The target is the KH-like domain of the GTPase Der from Citrifermentans bemidjiense.

Target sequence: KRVTTGELNRVFTQAVDENHAPLSAGRRVKFYFATQVAVKPPSFVVFTNCPEGIHFSYERYIMNRFREAFGFNGTPLKLIFRGRD

Starting nanobody, numbered sequentially along the chain: QVQLQESGGGLVQPGGSLRLSCAASGRLFSNAVMSWFRQAPGKEREFVAVAVSSDGRTFYADSVQGRFTVSRDDAKNTVYLQMNSLKPEDTAVYYCAIYDLLSADDLRAYWGQGTQVTVSA

The two are predicted to dock like this:
């Protein structure tokens, strides 16, 4: 199932506002936008200034918010953080 | 290898309009994500707009919503940014970024060198 870019980013922005990502090596983690890149399995790319600094537990937090919002409970998802490069 | 070239920047008065273009050389997959970022002096590069496909799936930063329109012409491998009602705070170097999505695990990012937009009286 494919989620629209608008819905995805609304849910993503709300999730980040409710629980901000921790600093990574003293740097503020900034998220630019998210997009869905595949459907089998549903796969999402989140663009950020600090892809290597996203804590494993924060990644799970975002994945759970996507599952709850879009009805992917019990579905394997892929969540990928990518930087500028 | 994909190379990007932005054009259409310049000096414009507040309230004016500009249309930026970003042409890609080389072959992109049909599911490429085409986007615009900008960087003002002394600030971090920030997201402006993204076009996921030519069927109207787009997303905008809050600061430009309603004033900017992103579009794409897949036959020309070109993404456009129509900027209306420009404000001095829109002054920045505007960068085209294209993400070529081969698979969920194989994503290539391409960036242009930027085009300057200056909004001042």
């Amino acid at each position: 199932k494919r989620v629209t870019t608008g819905e995805l980013n609304r849910v993503f922005t709300q999730a980040v506002d409710e629980n901000h990502a921790p600093l990574s090596a003293g740097r503020r983690v900034k998220f630019y936008f998210a997009t869905q890149v595949a459907v089998k399995p549903p796969s999402f790319v989140v663009f950020t200034n600090c892809p290597e600094g996203i804590h494993f537990s924060y990644e799970r937090y975002i994945m759970n918010r996507f599952r709850e919002a879009f009805g992917f409970n019990g579905t394997p998802l892929k969540l990928i953080f990518r930087g500028r490069d | 290898q994909v190379q990007l070239q932005e054009s259409g920047g310049g000096l414009v008065q507040p309230g004016g309009s500009l249309r930026l273009s970003c042409a890609a050389s080389g072959r992109l997959f049909s599911n490429a994500v085409m986007s615009w970022f900008r960087q003002a002096p002394g600030k971090e590069r920030e997201f402006v707009a993204v076009a996921v496909s030519s069927d109207g799936r787009t997303f905008y930063a809050d600061s430009v919503q309603g004033r900017f329109t992103v579009s794409r012409d897949d036959a020309k491998n070109t993404v456009y940014l129509q900027m209306n009602s420009l404000k001095p705070e829109d002054t920045a170097v505007y960068y085209c970024a294209i993400y070529d999505l081969l698979s969920a695990d194989d994503l290539r990012a391409y960036w242009g060198q930027g085009t300057q937009v200056t909004v001042s009286a």

All structures and changes in binding described here are computed, not measured.

## Trial 1: A109S

A109S, in the binder's CDR3, is predicted to disfavor binding. Neither the starting design nor this variant can be placed reliably on the target, so contacts cannot explain the result. The starting design remains the current lead.

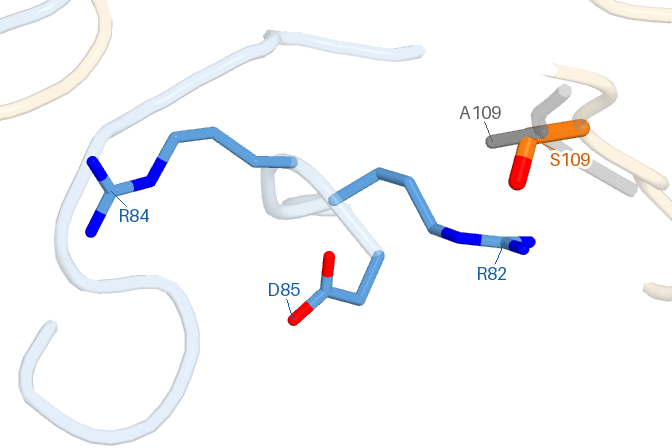
A109S near target R82, R84 and D85, with the old side chain in gray, the new one in orange and target residues in blue. In every panel, a dashed line is a polar contact in that particular model; only those that persist from model to model count as bonds in the text.

## Trial 2: L107I

By the model's reckoning, the L107I variant is a stronger binder than the current lead. The complex now has a well-defined arrangement, in which I107 of CDR3 rests against target strand residues V45 and R82, and its backbone hydrogen-bonds to R82. Isoleucine branches nearer the backbone than leucine and favors an extended conformation, which may suit this strand surface. The swap is kept.

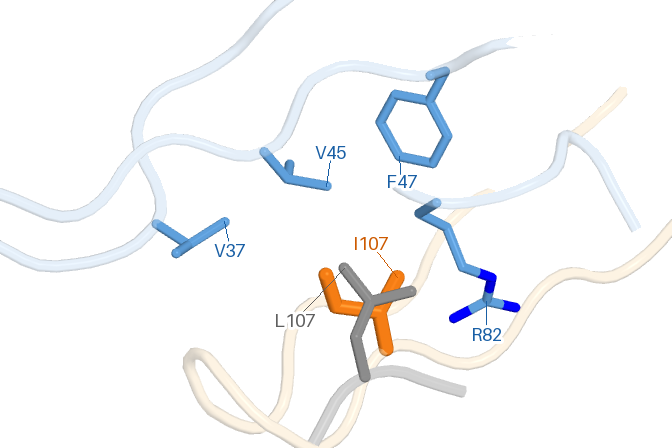
L107I with target V37, V45, F47 and R82.

## Trial 3: Y99R

Relative to the current lead, Y99R is predicted to bind far worse. Y99 of CDR3 lies against target F33, F47 and R84 and hydrogen-bonds to the R84 backbone. With arginine, the binder has no dependable placement. A flexible, positive side chain is plausibly a poor substitute for a ring beside two phenylalanines and another arginine.

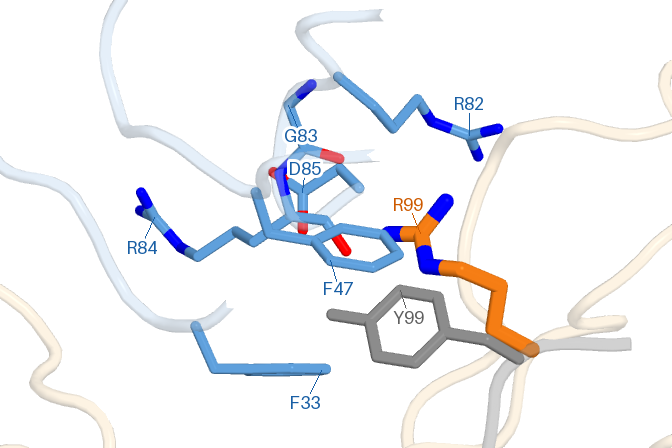
Y99R laid onto the earlier design's pose, with target F33, F47, R84 and D85.

## Trial 4: Y99W

The binding outlook for Y99W is likely negative. Tryptophan touches target F47 and G83 but gives up tyrosine's contacts with F33 and R84, including the hydrogen bond. Binder A109 and W111 also lose target D85, and binder R57 loses target T4. Aromatic character alone appears insufficient here.

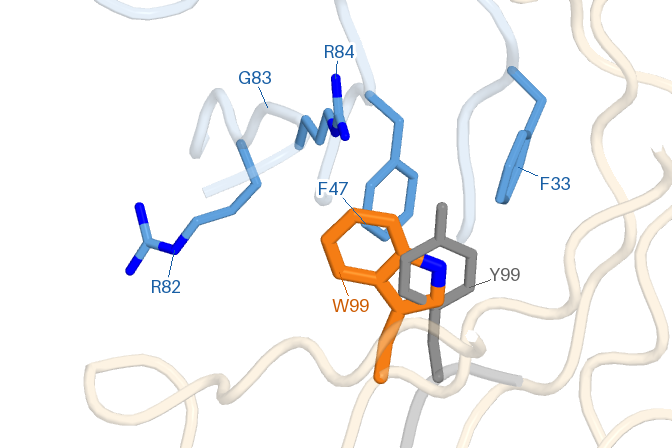
Y99W with target F33, F47, G83 and R84.

## Trial 5: Y99F

Y99F is expected to weaken binding. The ring still meets target F33 and F47, but the contact and hydrogen bond with R84 disappear, as do the links from binder A109 and W111 to target D85. Since only a hydroxyl is removed, that group probably helps hold the target's C-terminal loop against the binder.

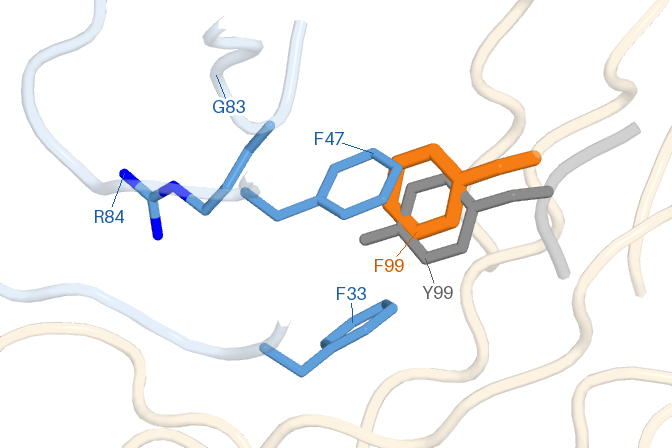
Y99F with target F33, F47, G83 and R84.

## Trial 6: D55H

The model rates D55H a much weaker binder than the current lead. D55 of CDR2 only grazes target T4 and T5, yet the histidine variant cannot be positioned with confidence. Such light contact does not explain so large a loss, although aspartate may help shape the CDR2 turn.

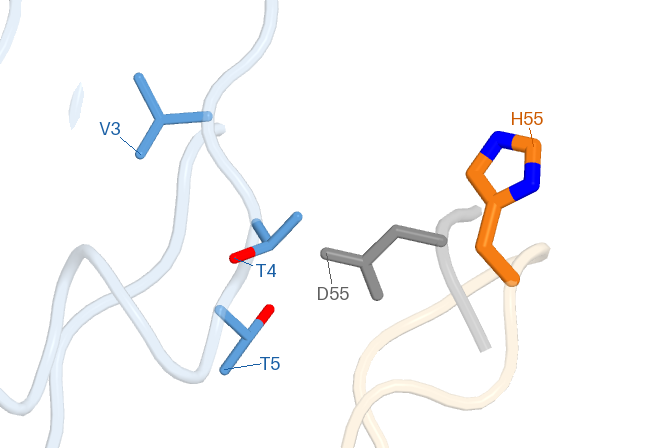
D55H laid onto the earlier design's pose, with target V3, T4 and T5.

## Trial 7: V33P

Compared with the current lead, V33P is expected to bind far worse. V33 of CDR1 sits against target F33, whereas the proline variant yields no trustworthy complex. Proline restricts the backbone and lacks an amide hydrogen, so it may distort this part of the binder.

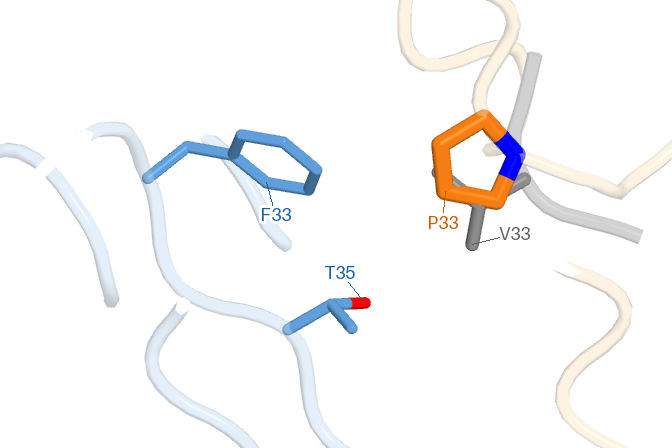
V33P with target F33 and T35.

## Trial 8: L101I

For L101I, the predicted effect on binding is positive. Both side chains at this CDR3 position contact target V37, and the only new pairing brings binder R57 near the like-charged target R2. The contacts therefore do not account for the gain, though isoleucine may fit V37 more snugly. The current lead now carries L101I/L107I.

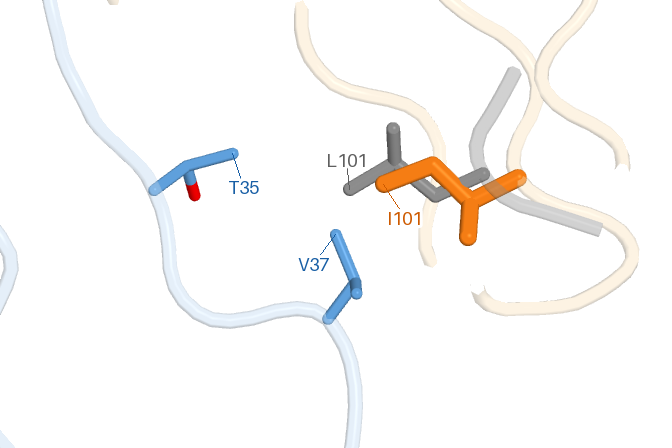
L101I with target T35 and V37.

## Trial 9: D105Y

D105Y has a roughly neutral influence on predicted binding. D105 of CDR3 forms a salt bridge with target K78, while tyrosine instead lies along K78 and I80. The added nonpolar contact may offset the lost charge pair. The current lead keeps D105.

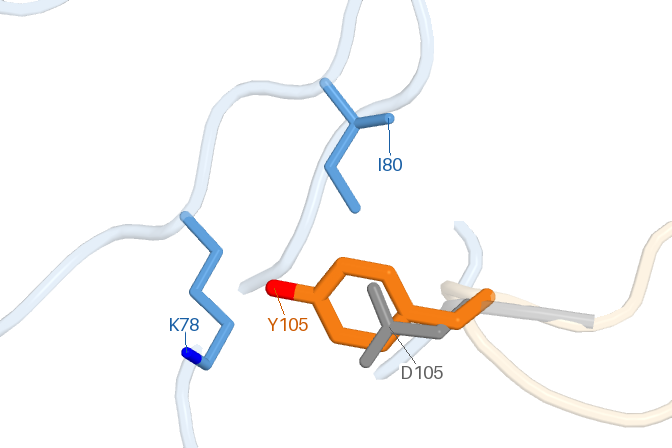
D105Y with target K78 and I80.

## Trial 10: D105E

As modelled, the D105E variant is about as good a binder as the current lead. Glutamate preserves the salt bridge with target K78, suggesting room for a longer side chain. Binder R57 also moves away from target R2, without evident benefit. The swap is not adopted.

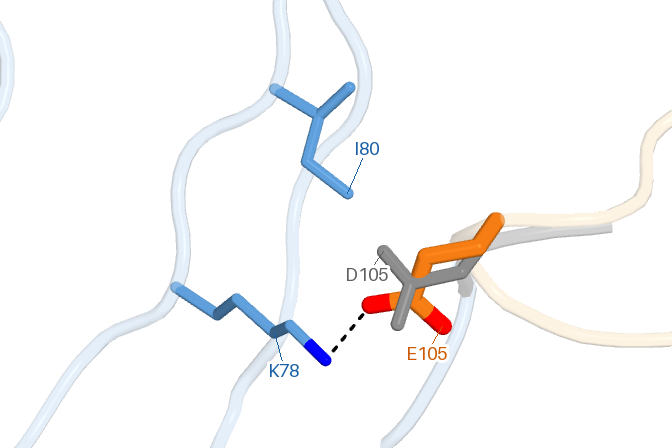
D105E with target K78 and I80.

## Trial 11: I107N

Against the current lead, I107N is computed to bind far worse. Isoleucine's contacts with target V45 and R82 give way to an uncertain binding arrangement. Asparagine could in principle make the same backbone hydrogen bond, which points to the side chain. Together with the leucine result, this suggests that both nonpolar character and shape matter.

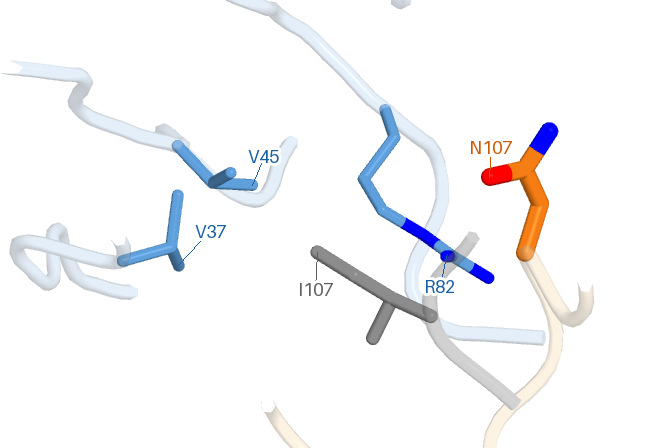
I107N laid onto the earlier design's pose, with target V37, V45 and R82.

## Trial 12: F59V

The binding forecast for F59V is negative. F59, in the binder's CDR2, leans on target N9 and F33, which valine scarcely reaches. Binder V52 also loses target T5, and binder Y99 loses target F33. Valine seems too short to fill this site between helix and strand.

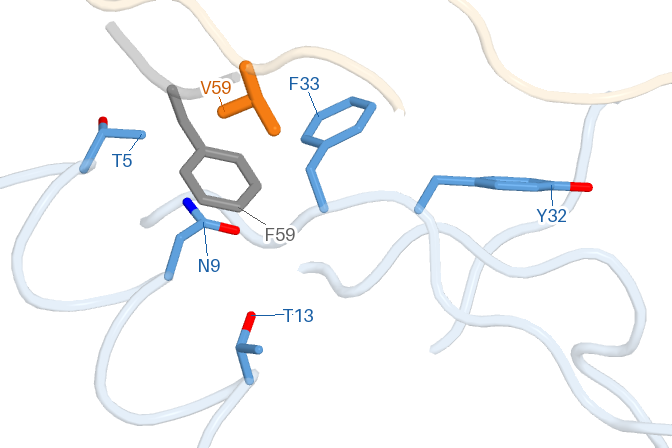
F59V with target T5, N9, T13, Y32 and F33.

## Trial 13: V50Y

V50Y, in CDR2, is computed to disfavor binding. Valine touches only target F33, whereas tyrosine also reaches T5 and T35 and hydrogen-bonds to the A34 backbone. Binder R57 gains a hydrogen bond to the target Q36 backbone, and binder F59 meets T5. However, binder V52 loses T5 and binder Y99 loses F33, so the large ring may add contacts at the cost of displacing better ones.

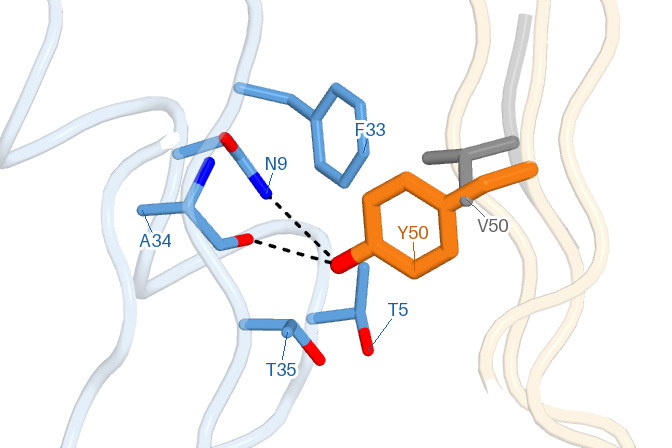
V50Y with target T5, F33, A34 and T35.

## Trial 14: F59H

As modelled, F59H binds about as well as the current lead. Histidine retains the contact with target N9 but not with F33. Unlike valine, it leaves the neighboring contacts intact, which suggests that a flat ring of sufficient reach matters more than touching F33. The current lead keeps F59.

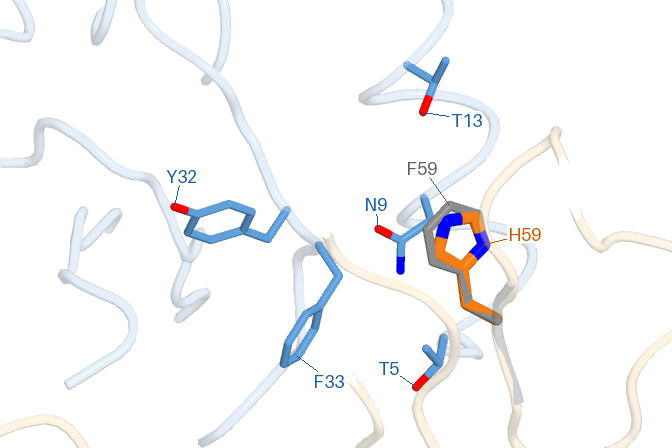
F59H with target T5, N9, T13, Y32 and F33.

## Trial 15: V52F

Relative to the current lead, V52F is predicted to bind better. Valine at this CDR2 position contacts only target T5, while phenylalanine spans T5, F33 and T35. Binder D55 now settles against T5, hydrogen-bonding to its side chain and backbone, and binder R57 leaves the vicinity of target R2. The ring appears to fill space between helix and sheet without dislodging Y99 from F33. The swap joins the current lead.

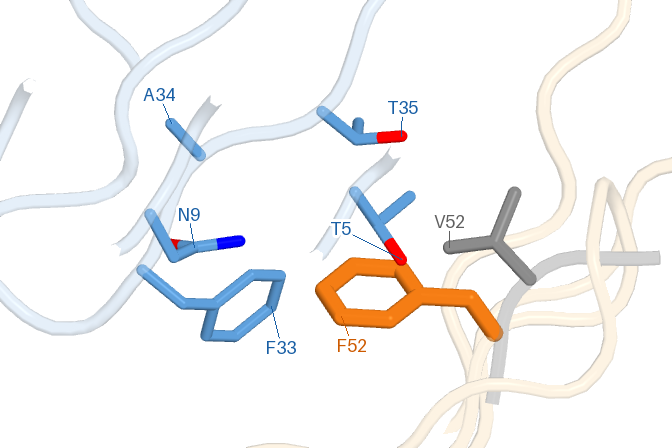
V52F with target T5, F33, A34 and T35.

## Trial 16: Y99S

The binding outlook for Y99S is likely very negative. Tyrosine bridges target F33, F47 and R84, but the serine variant has no reliable position on the target. Serine keeps a hydroxyl, yet lacks the ring and is probably too short to reach the R84 backbone.

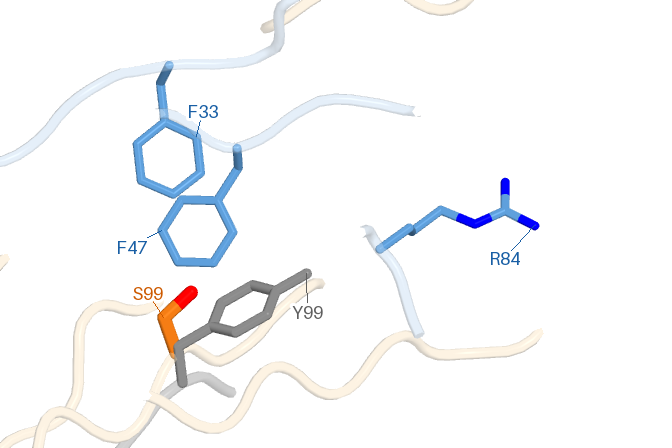
Y99S laid onto the earlier design's pose, with target F33, F47 and R84.

## What the target wants from a binder

The best design overall carries V52F/L101I/L107I. It has a confidently modelled interface and is predicted to bind far better than the starting design.

Final sequence: QVQLQESGGGLVQPGGSLRLSCAASGRLFSNAVMSWFRQAPGKEREFVAVAFSSDGRTFYADSVQGRFTVSRDDAKNTVYLQMNSLKPEDTAVYYCAIYDILSADDIRAYWGQGTQVTVSA

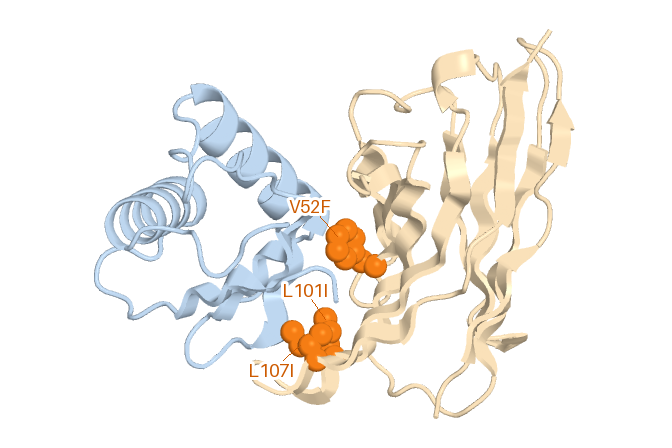
The whole final complex, with the target in pale blue, the binder in pale orange and side chains that differ from the start as orange spheres.

The predictions favor covering the target's exposed sheet with closely fitting aromatic and nonpolar side chains. Target F33 is the center, surrounded by binder V33, F47, V50, F52, F59 and Y99. Tyrosine is preferred at binder position 99, apparently because it supplies both a ring for target F33 and F47 and a hydroxyl for the R84 backbone. Isoleucine is favored over leucine at binder 101, facing target V37, and at 107, facing target V45 and R82.

Toward the target's helix, the predictions favor phenylalanine at binder 52, aspartate at 55 beside target T5, and phenylalanine or histidine at 59. Binder 105 is more permissive, accepting aspartate, glutamate or tyrosine opposite target K78. In the binder's framework, F37, R45 and W111 contact target R84, though none was varied.

The predictions weigh most heavily against proline at binder 33, histidine at 55, arginine or serine at 99, and asparagine at 107. They also disfavor the other rings tried at 99, valine at 59, and tyrosine at 50, where additional contacts come at the expense of established ones.